The target was a HAD-IIIA family hydrolase.

Target sequence: MPILAESDFSRRAAELEWILCDADGVLTDGGLYYDRRGHNQLRFDARDGLGLKLAQLAGLKVGILSGRDSAALERRASELKLEFLAMGVADKRAGLETFLTRHNTVARRIAYVGDDLPDLVVLGQCGLSFAPADAAQEVRDVVHRVLDNPGGHGAVREMVELVLRARGDWDQLFSRFTFDS

Starting nanobody, numbered sequentially along the chain: QVQLQESGGGLVQPGGSLRLSCAASGFTFSESAMYWVRQAPEKGLEWVSTISAADNKTYYKDSVKGRFTVSRDNAKNTLYLQMNSLKPEDAAQYYCAKAVIYYLSSGKPDGDFDYRGQGTQVTVSS

Predicted structure:
Amino acid sequence: MPILAESDFSRRAAELEWILCDADGVLTDGGLYYDRRGHNQLRFDARDGLGLKLAQLAGLKVGILSGRDSAALERRASELKLEFLAMGVADKRAGLETFLTRHNTVARRIAYVGDDLPDLVVLGQCGLSFAPADAAQEVRDVVHRVLDNPGGHGAVREMVELVLRARGDWDQLFSRFTFDS
Amino acid sequence: QVQLQESGGGLVQPGGSLRLSCAASGFTFSESAMYWVRQAPEKGLEWVSTISAADNKTYYKDSVKGRFTVSRDNAKNTLYLQMNSLKPEDAAQYYCAKAVIYYLSSGKPDGDFDYRGQGTQVTVSS
């Protein structure tokens, strides 16, 4: 497990341009529900939604890199006005390479949260790497931070809060929700 | 395996109309965003239109807005492109494609097309 000193964590957080998330097991708890017509149903956590909006308010761009097609995921990304959505990505290495080329950026400017083996190729390259508490052991062993919350139950919200505090952005955003704001 | 089959192309006069169809199989059509691209002779692929999976939100290249309408019938696993007021510059081989990467603000796909059909030819006589 790579261990970062708090100053290294903060320096990496300050260089970020993007937060990219896996969907299944990260924005969701990994449950796949199908109706009688075969449509996927997903449950998203409202706390993660506000977390991602706070990242956007702080000037970070937010995207999703998902191995599955899902209309439910597309709707969630649309209602949060996320900057980037990739679904049906069989090879996350290729998906990341396309993303970096298109945005003329480098992996160290990305924070990524992933939960399972397909995420390892992204987690190993990104500037800050995170895993939900219930991620696969092999993923938890290699990320910069294992989150206290599980996927679909506030993990992404927790990750955003850690990033924003390390960047010095949290207090400004928090003040928007107080009487004196 | 993903299969896409375009049809409905043909020869039309400037100002004419065509309706393209794309029959899809090998994936859950209703869960996927779909798009149309075209290729004129000796030119690269050009994005034309996208339709979302969740709410049938539609996006168009500026040069076709108001003339082209993309739609889908999830019960028939079919994507459509209604092309009105056709111009000589619209002449191309038209392909439907399954969207993998795209930007939600513009609907534009990114990266190489993972899946597309053999295409259908649209010719606009001058």

All structures and outcomes here were computed, and none was checked by experiment.

## Variant 1: A53→Y/Y103→L

From what the model said, A53→Y/Y103→L likely weakened binding severely. In the starting binder, A53 in CDR2 sat against target A71 and made a backbone hydrogen bond to E74, while Y103 in CDR3 contacted target F84 and H103. The variant could not be placed reliably. Tyrosine may have been too large for position 53, but the two mutations were not separated.

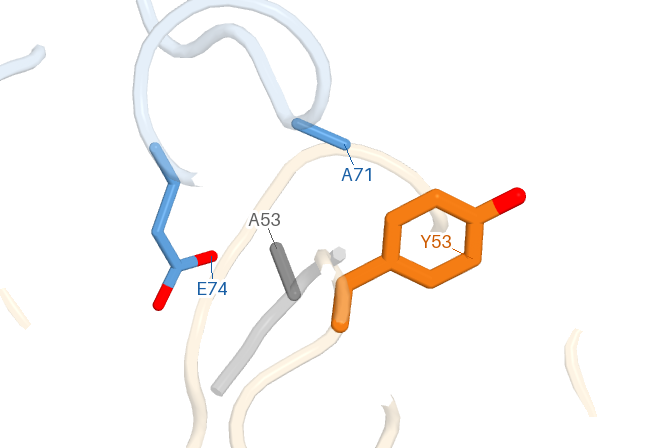
A53→Y beside target A71 and E74, with the old side chain in gray, the new one in orange and target residues in blue. Dashes in these pictures mark polar contacts in a single prediction; the text counts only contacts that most of the models share.

## Variant 2: I101→F

The I101→F variant was predicted to be a stronger binder than the starting design. In CDR3, isoleucine had rested on target F84, A86 and T98, and phenylalanine kept these while also reaching G95. The larger ring probably filled this mostly nonpolar patch better, outweighing losses that included the salt bridge from binder D110 to target R102. This became the baseline.

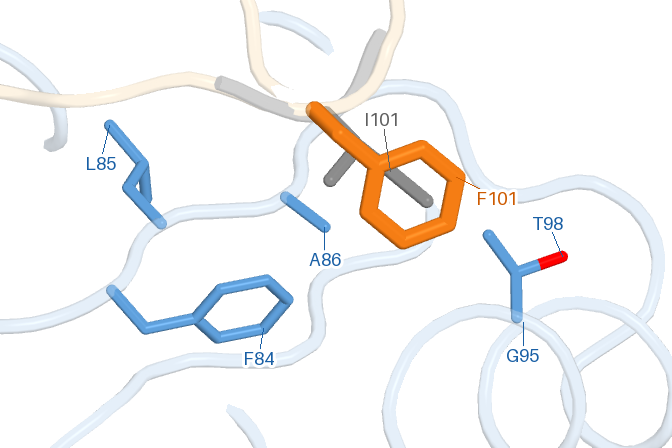
I101→F among target F84, L85, A86, G95 and T98.

## Variant 3: D110→N

For D110→N, predicted affinity went down. The CDR3 aspartate had hydrogen-bonded to target H103, whereas asparagine leaned against target R102. The two side chains are nearly the same size, so the lost bond or the missing negative charge near that arginine was the likely cost.

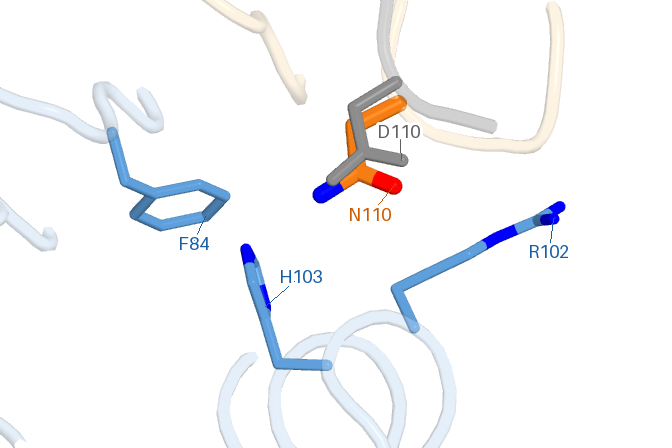
D110→N near target F84, R102 and H103.

## Variant 4: D112→Q

In silico, the affinity of D112→Q declined relative to the baseline. Both side chains only grazed target R102, and binder D110 even regained its salt bridge there, so direct contacts did not explain the drop. Longer-range attraction between the aspartate and the arginine may have mattered.

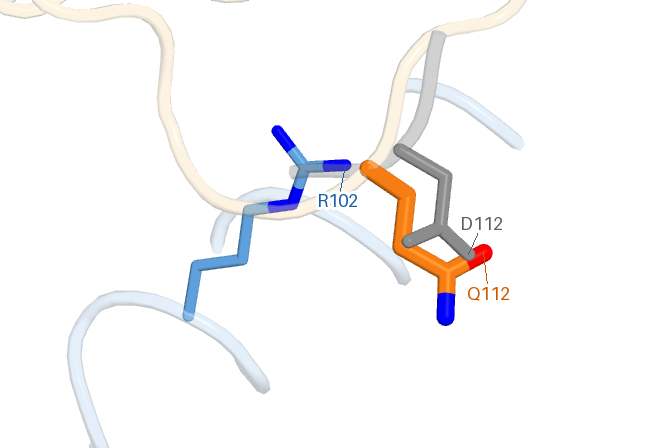
D112→Q next to target R102.

## Variant 5: F101→V

Given F101→V, the nanobody was expected to bind worse. Valine held on to target F84 but fell short of A86, G95 and T98. With isoleucine also trailing phenylalanine, this suggested that being hydrophobic was not enough: the side chain needed the size to span the patch.

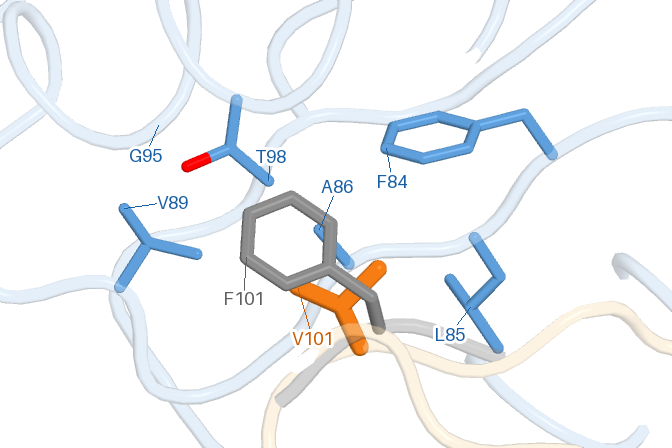
F101→V with target F84, L85, A86, V89, G95 and T98.

## Variant 6: K98→H

K98→H strongly destabilized the modelled complex. Lysine at the base of CDR3 had formed a salt bridge with target D69, and histidine, shorter and mostly neutral, offered a hydrogen bond instead. New polar contacts elsewhere, including binder S32 to the same aspartate, did not compensate, which pointed to the charge pair as important.

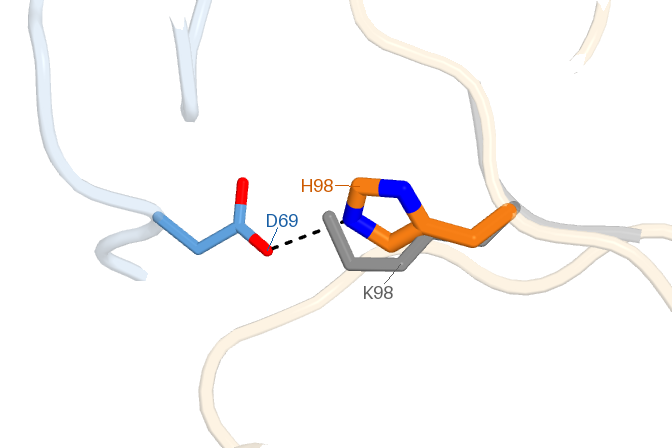
K98→H facing target D69.

## Variant 7: A33→R/F101→Q

According to the model, A33→R/F101→Q likely diminished binding. R33 in CDR1 gained a salt bridge to target E74, which alanine had hardly reached. Q101 still lay against target F84, A86 and T98 and hydrogen-bonded to the G95 backbone. Replacing an aromatic ring with a polar amide may have cost more than these bonds returned, though the arginine could also have contributed.

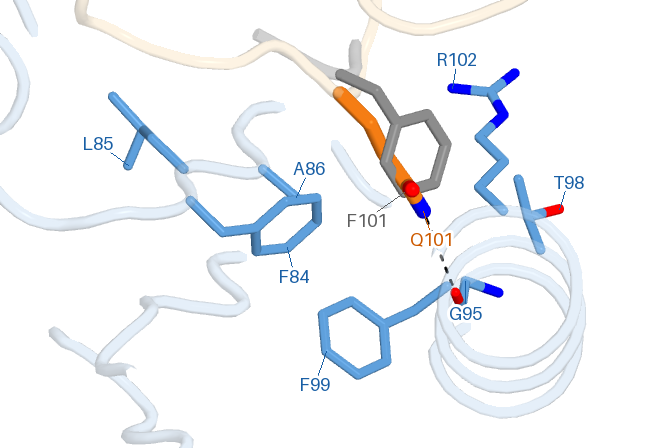
F101→Q amid target F84, L85, A86, G95, T98, F99 and R102.

## Variant 8: Y103→D/D112→E

The Y103→D/D112→E variant was about level with the baseline in predicted binding and was not kept. Binder Y103 had only brushed target H103, and its replacement barely reached target R102. E112 made no lasting contact but preserved the negative charge. Neither position offered much direct contact in this baseline, which may explain the tolerance.

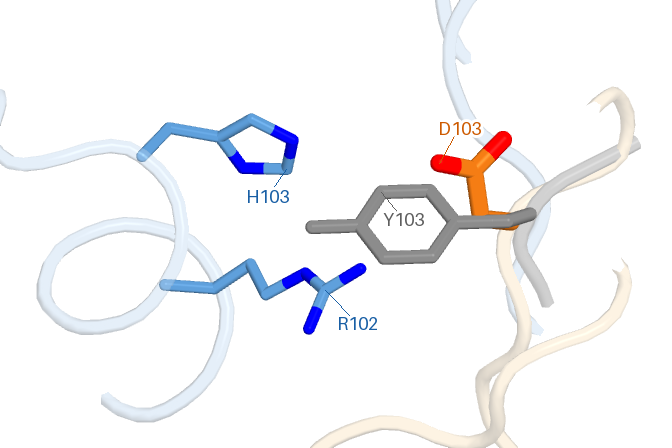
Y103→D near target R102 and H103.

## Variant 9: T28→Q

For T28→Q, predicted affinity stayed essentially flat. The CDR1 threonine had no persistent partner, and the longer glutamine just skimmed target G38, as would fit a position on the rim of the interface. The baseline kept T28.

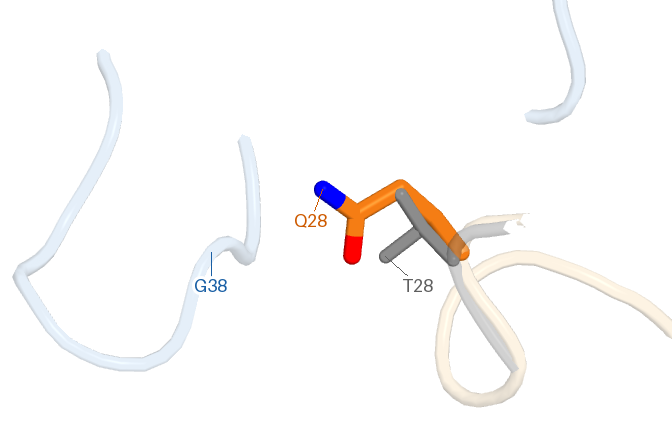
T28→Q beside target G38.

## Variant 10: A54→Y/Y102→G

In silico, the affinity of A54→Y/Y102→G improved over the baseline. Alanine in CDR2 had touched target A71 and R75. Tyrosine extended along that helix to cover E74 and S78 too, hydrogen-bonding to S78 while keeping the backbone bond to E74.

G102 gave up the old ring's packing against target L85 and M87 but retained the main-chain hydrogen bond to L85, which needs no side chain. Binder L104 also lost its packing. The wider helix contact was a plausible source of the gain, but neither mutation was tried alone. Both joined F101 in the new baseline.

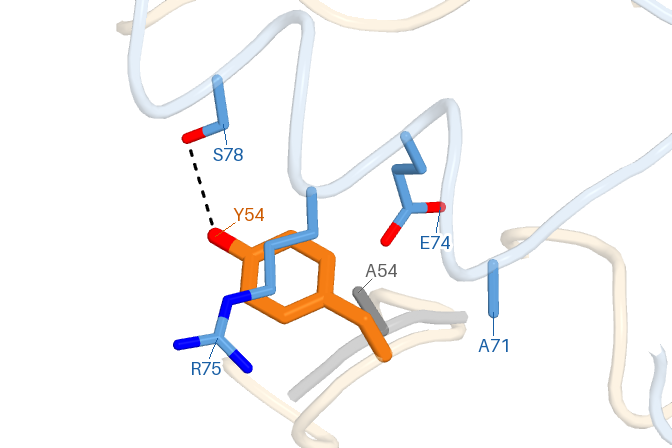
A54→Y along target A71, E74, R75 and S78.

## Variant 11: E31→M/G111→K

With E31→M/G111→K, the nanobody was expected to bind far worse. E31 in CDR1 had nestled against target H39, D69 and S70 and hydrogen-bonded to the backbones of N40 and A71, which a methionine side chain cannot reproduce. Lysine would also have put a positive charge near target R102. No dependable structure emerged, so both explanations remained guesses.

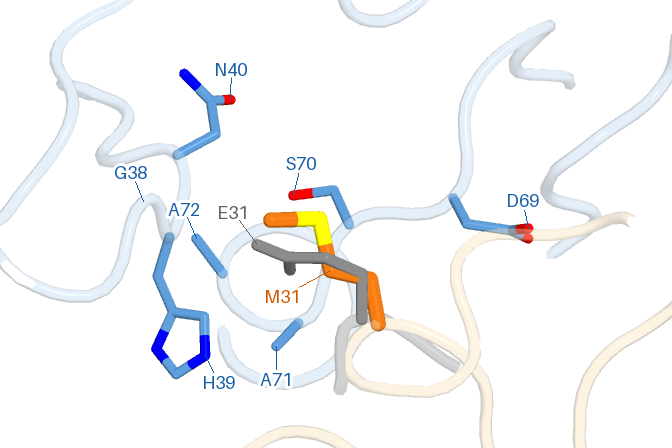
E31→M with target G38, H39, N40, D69, S70, A71 and A72.

## Variant 12: A53→E/P109→Y

A53→E/P109→Y was predicted to destabilize the complex greatly, and the binding geometry was again uncertain. Glutamate would have brought bulk and like charge to where A53 met target A71 and E74. P109 had scarcely touched target R102, but removing a proline could have altered the shape of CDR3.

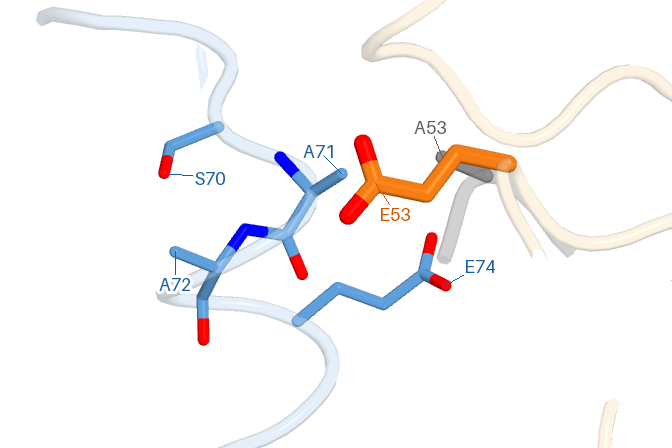
A53→E laid onto the earlier design's pose, near target S70, A71, A72 and E74.

## Variant 13: E31→S

The model indicated that E31→S likely reduced binding. Serine stayed against target D69 and S70 but lost the H39 contact and the hydrogen bonds to the backbones of N40, S70 and A71. This single mutation suggested that glutamate's reach and hydrogen-bond-accepting carboxylate helped anchor CDR1.

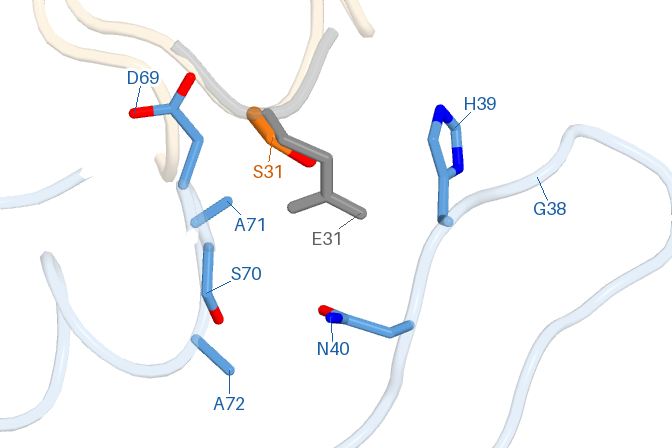
E31→S with target G38, H39, N40, D69, S70, A71 and A72.

## Variant 14: D110→Y/G111→Q

The D110→Y/G111→Q variant was computed to be a much weaker binder than the baseline. Y110 kept a hydrogen bond to target H103 and added packing against F84, R102 and H103, while Q111 grazed target T98. These richer contacts did not explain the result. Loss of the acid or of glycine's backbone freedom might have.

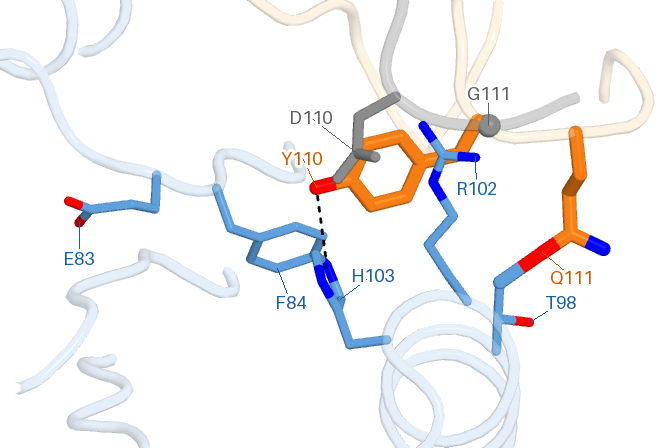
D110→Y/G111→Q near target E83, F84, T98, R102 and H103.

## Variant 15: F101→Y/Y103→F

For F101→Y/Y103→F, predicted affinity fell sharply. Y101 gained a hydrogen bond to the backbone of target G95 but lost the F99 contact that phenylalanine made in this baseline. Binder Y103 had by now been hydrogen-bonding to target E74, and F103 kept only the packing. Adding a hydroxyl to a nonpolar site and removing one from a polar site could each have hurt.

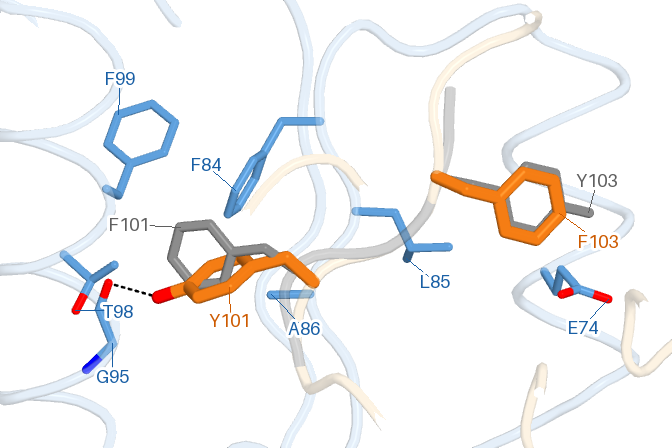
F101→Y/Y103→F with target E74, F84, L85, A86, G95, T98 and F99.

## Variant 16: Y103→H/G111→S

The computed affinity of Y103→H/G111→S declined from the baseline. The binder's new histidine touched target E74 without tyrosine's hydrogen bond, perhaps because it was too short. Serine, like glycine, had only marginal contact with target R102, so any cost there more likely came from loop shape.

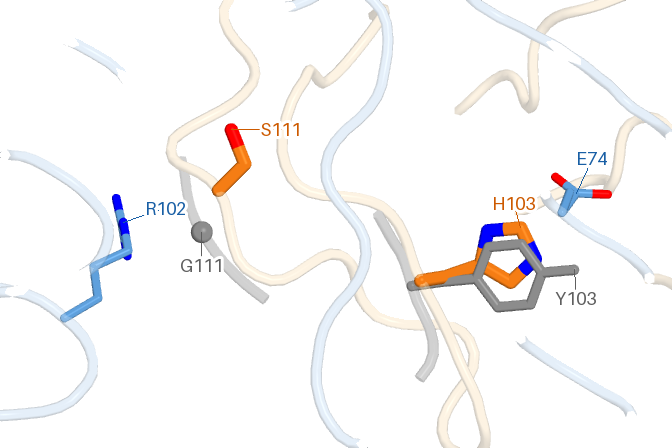
Y103→H/G111→S beside target E74 and R102.

## Variant 17: Y54→S/G111→L

Given Y54→S/G111→L, the nanobody was expected to bind much less well. Serine added a hydrogen bond to target E74 but lost the ring's packing there and all contact with S78. Binder Y103 also lost its bond to E74, and L111 found no stable partner. Reduced helix coverage probably contributed, though its share could not be separated from that of the glycine replacement.

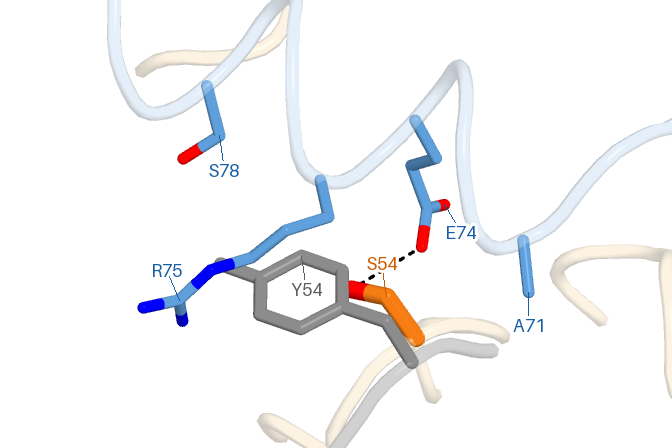
Y54→S along target A71, E74, R75 and S78.

## Variant 18: S52→T/G111→Q

S52→T/G111→Q markedly destabilized the modelled complex. Position 52 barely reached target E74 either way, and Q111 made no lasting contact, so the mutated side chains' contacts explained little. Neighbouring binder D110 lost its hydrogen bond to target H103, hinting that the loop had shifted.

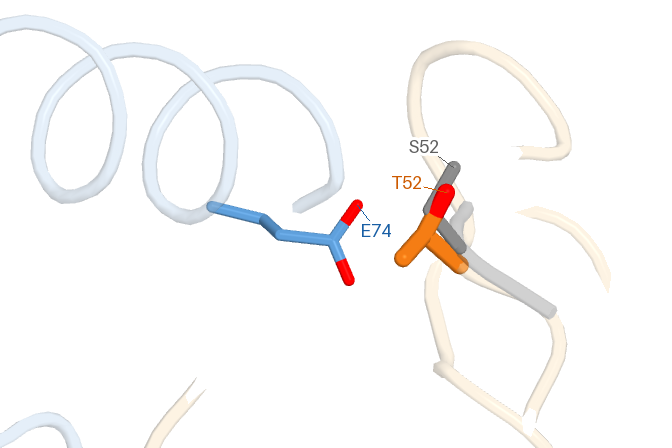
S52→T next to target E74.

## The resulting design

The best design was variant 10, carrying A54→Y/I101→F/Y102→G. It was predicted to bind better than the start, with a confidently modelled interface.

Its sequence: QVQLQESGGGLVQPGGSLRLSCAASGFTFSESAMYWVRQAPEKGLEWVSTISAYDNKTYYKDSVKGRFTVSRDNAKNTLYLQMNSLKPEDAAQYYCAKAVFGYLSSGKPDGDFDYRGQGTQVTVSS

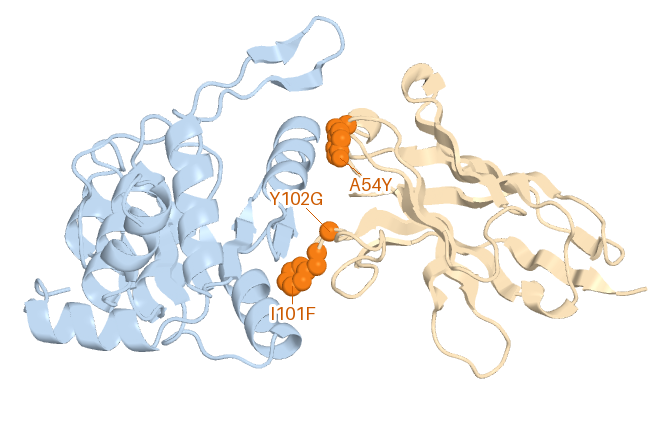
The whole final complex, with the target in pale blue, the binder in pale orange and side chains that differ from the start as orange spheres.

## What this target wanted

The predictions favored a large nonpolar ring at binder position 101, against target F84, A86, T98 and F99. They also favored tyrosine at 54 along the target helix from A71 to S78, in combination with glycine at 102. Binder V100 and G102 paired through their backbones with target M87 and L85.

The preferred polar anchors were binder E31 for the target backbone at N40 and A71, K98 for target D69, and D110 for target H103. An acid at binder 112 also seemed useful, as did tyrosine at 103 once it bonded to target E74.

The predictions argued against shrinking binder positions 31 or 101 and against neutralizing 98, 110 or 112. Enlarging A53, adding polarity at 101 and replacing G111 also fared poorly every time, though always alongside another mutation, so those warnings were less certain.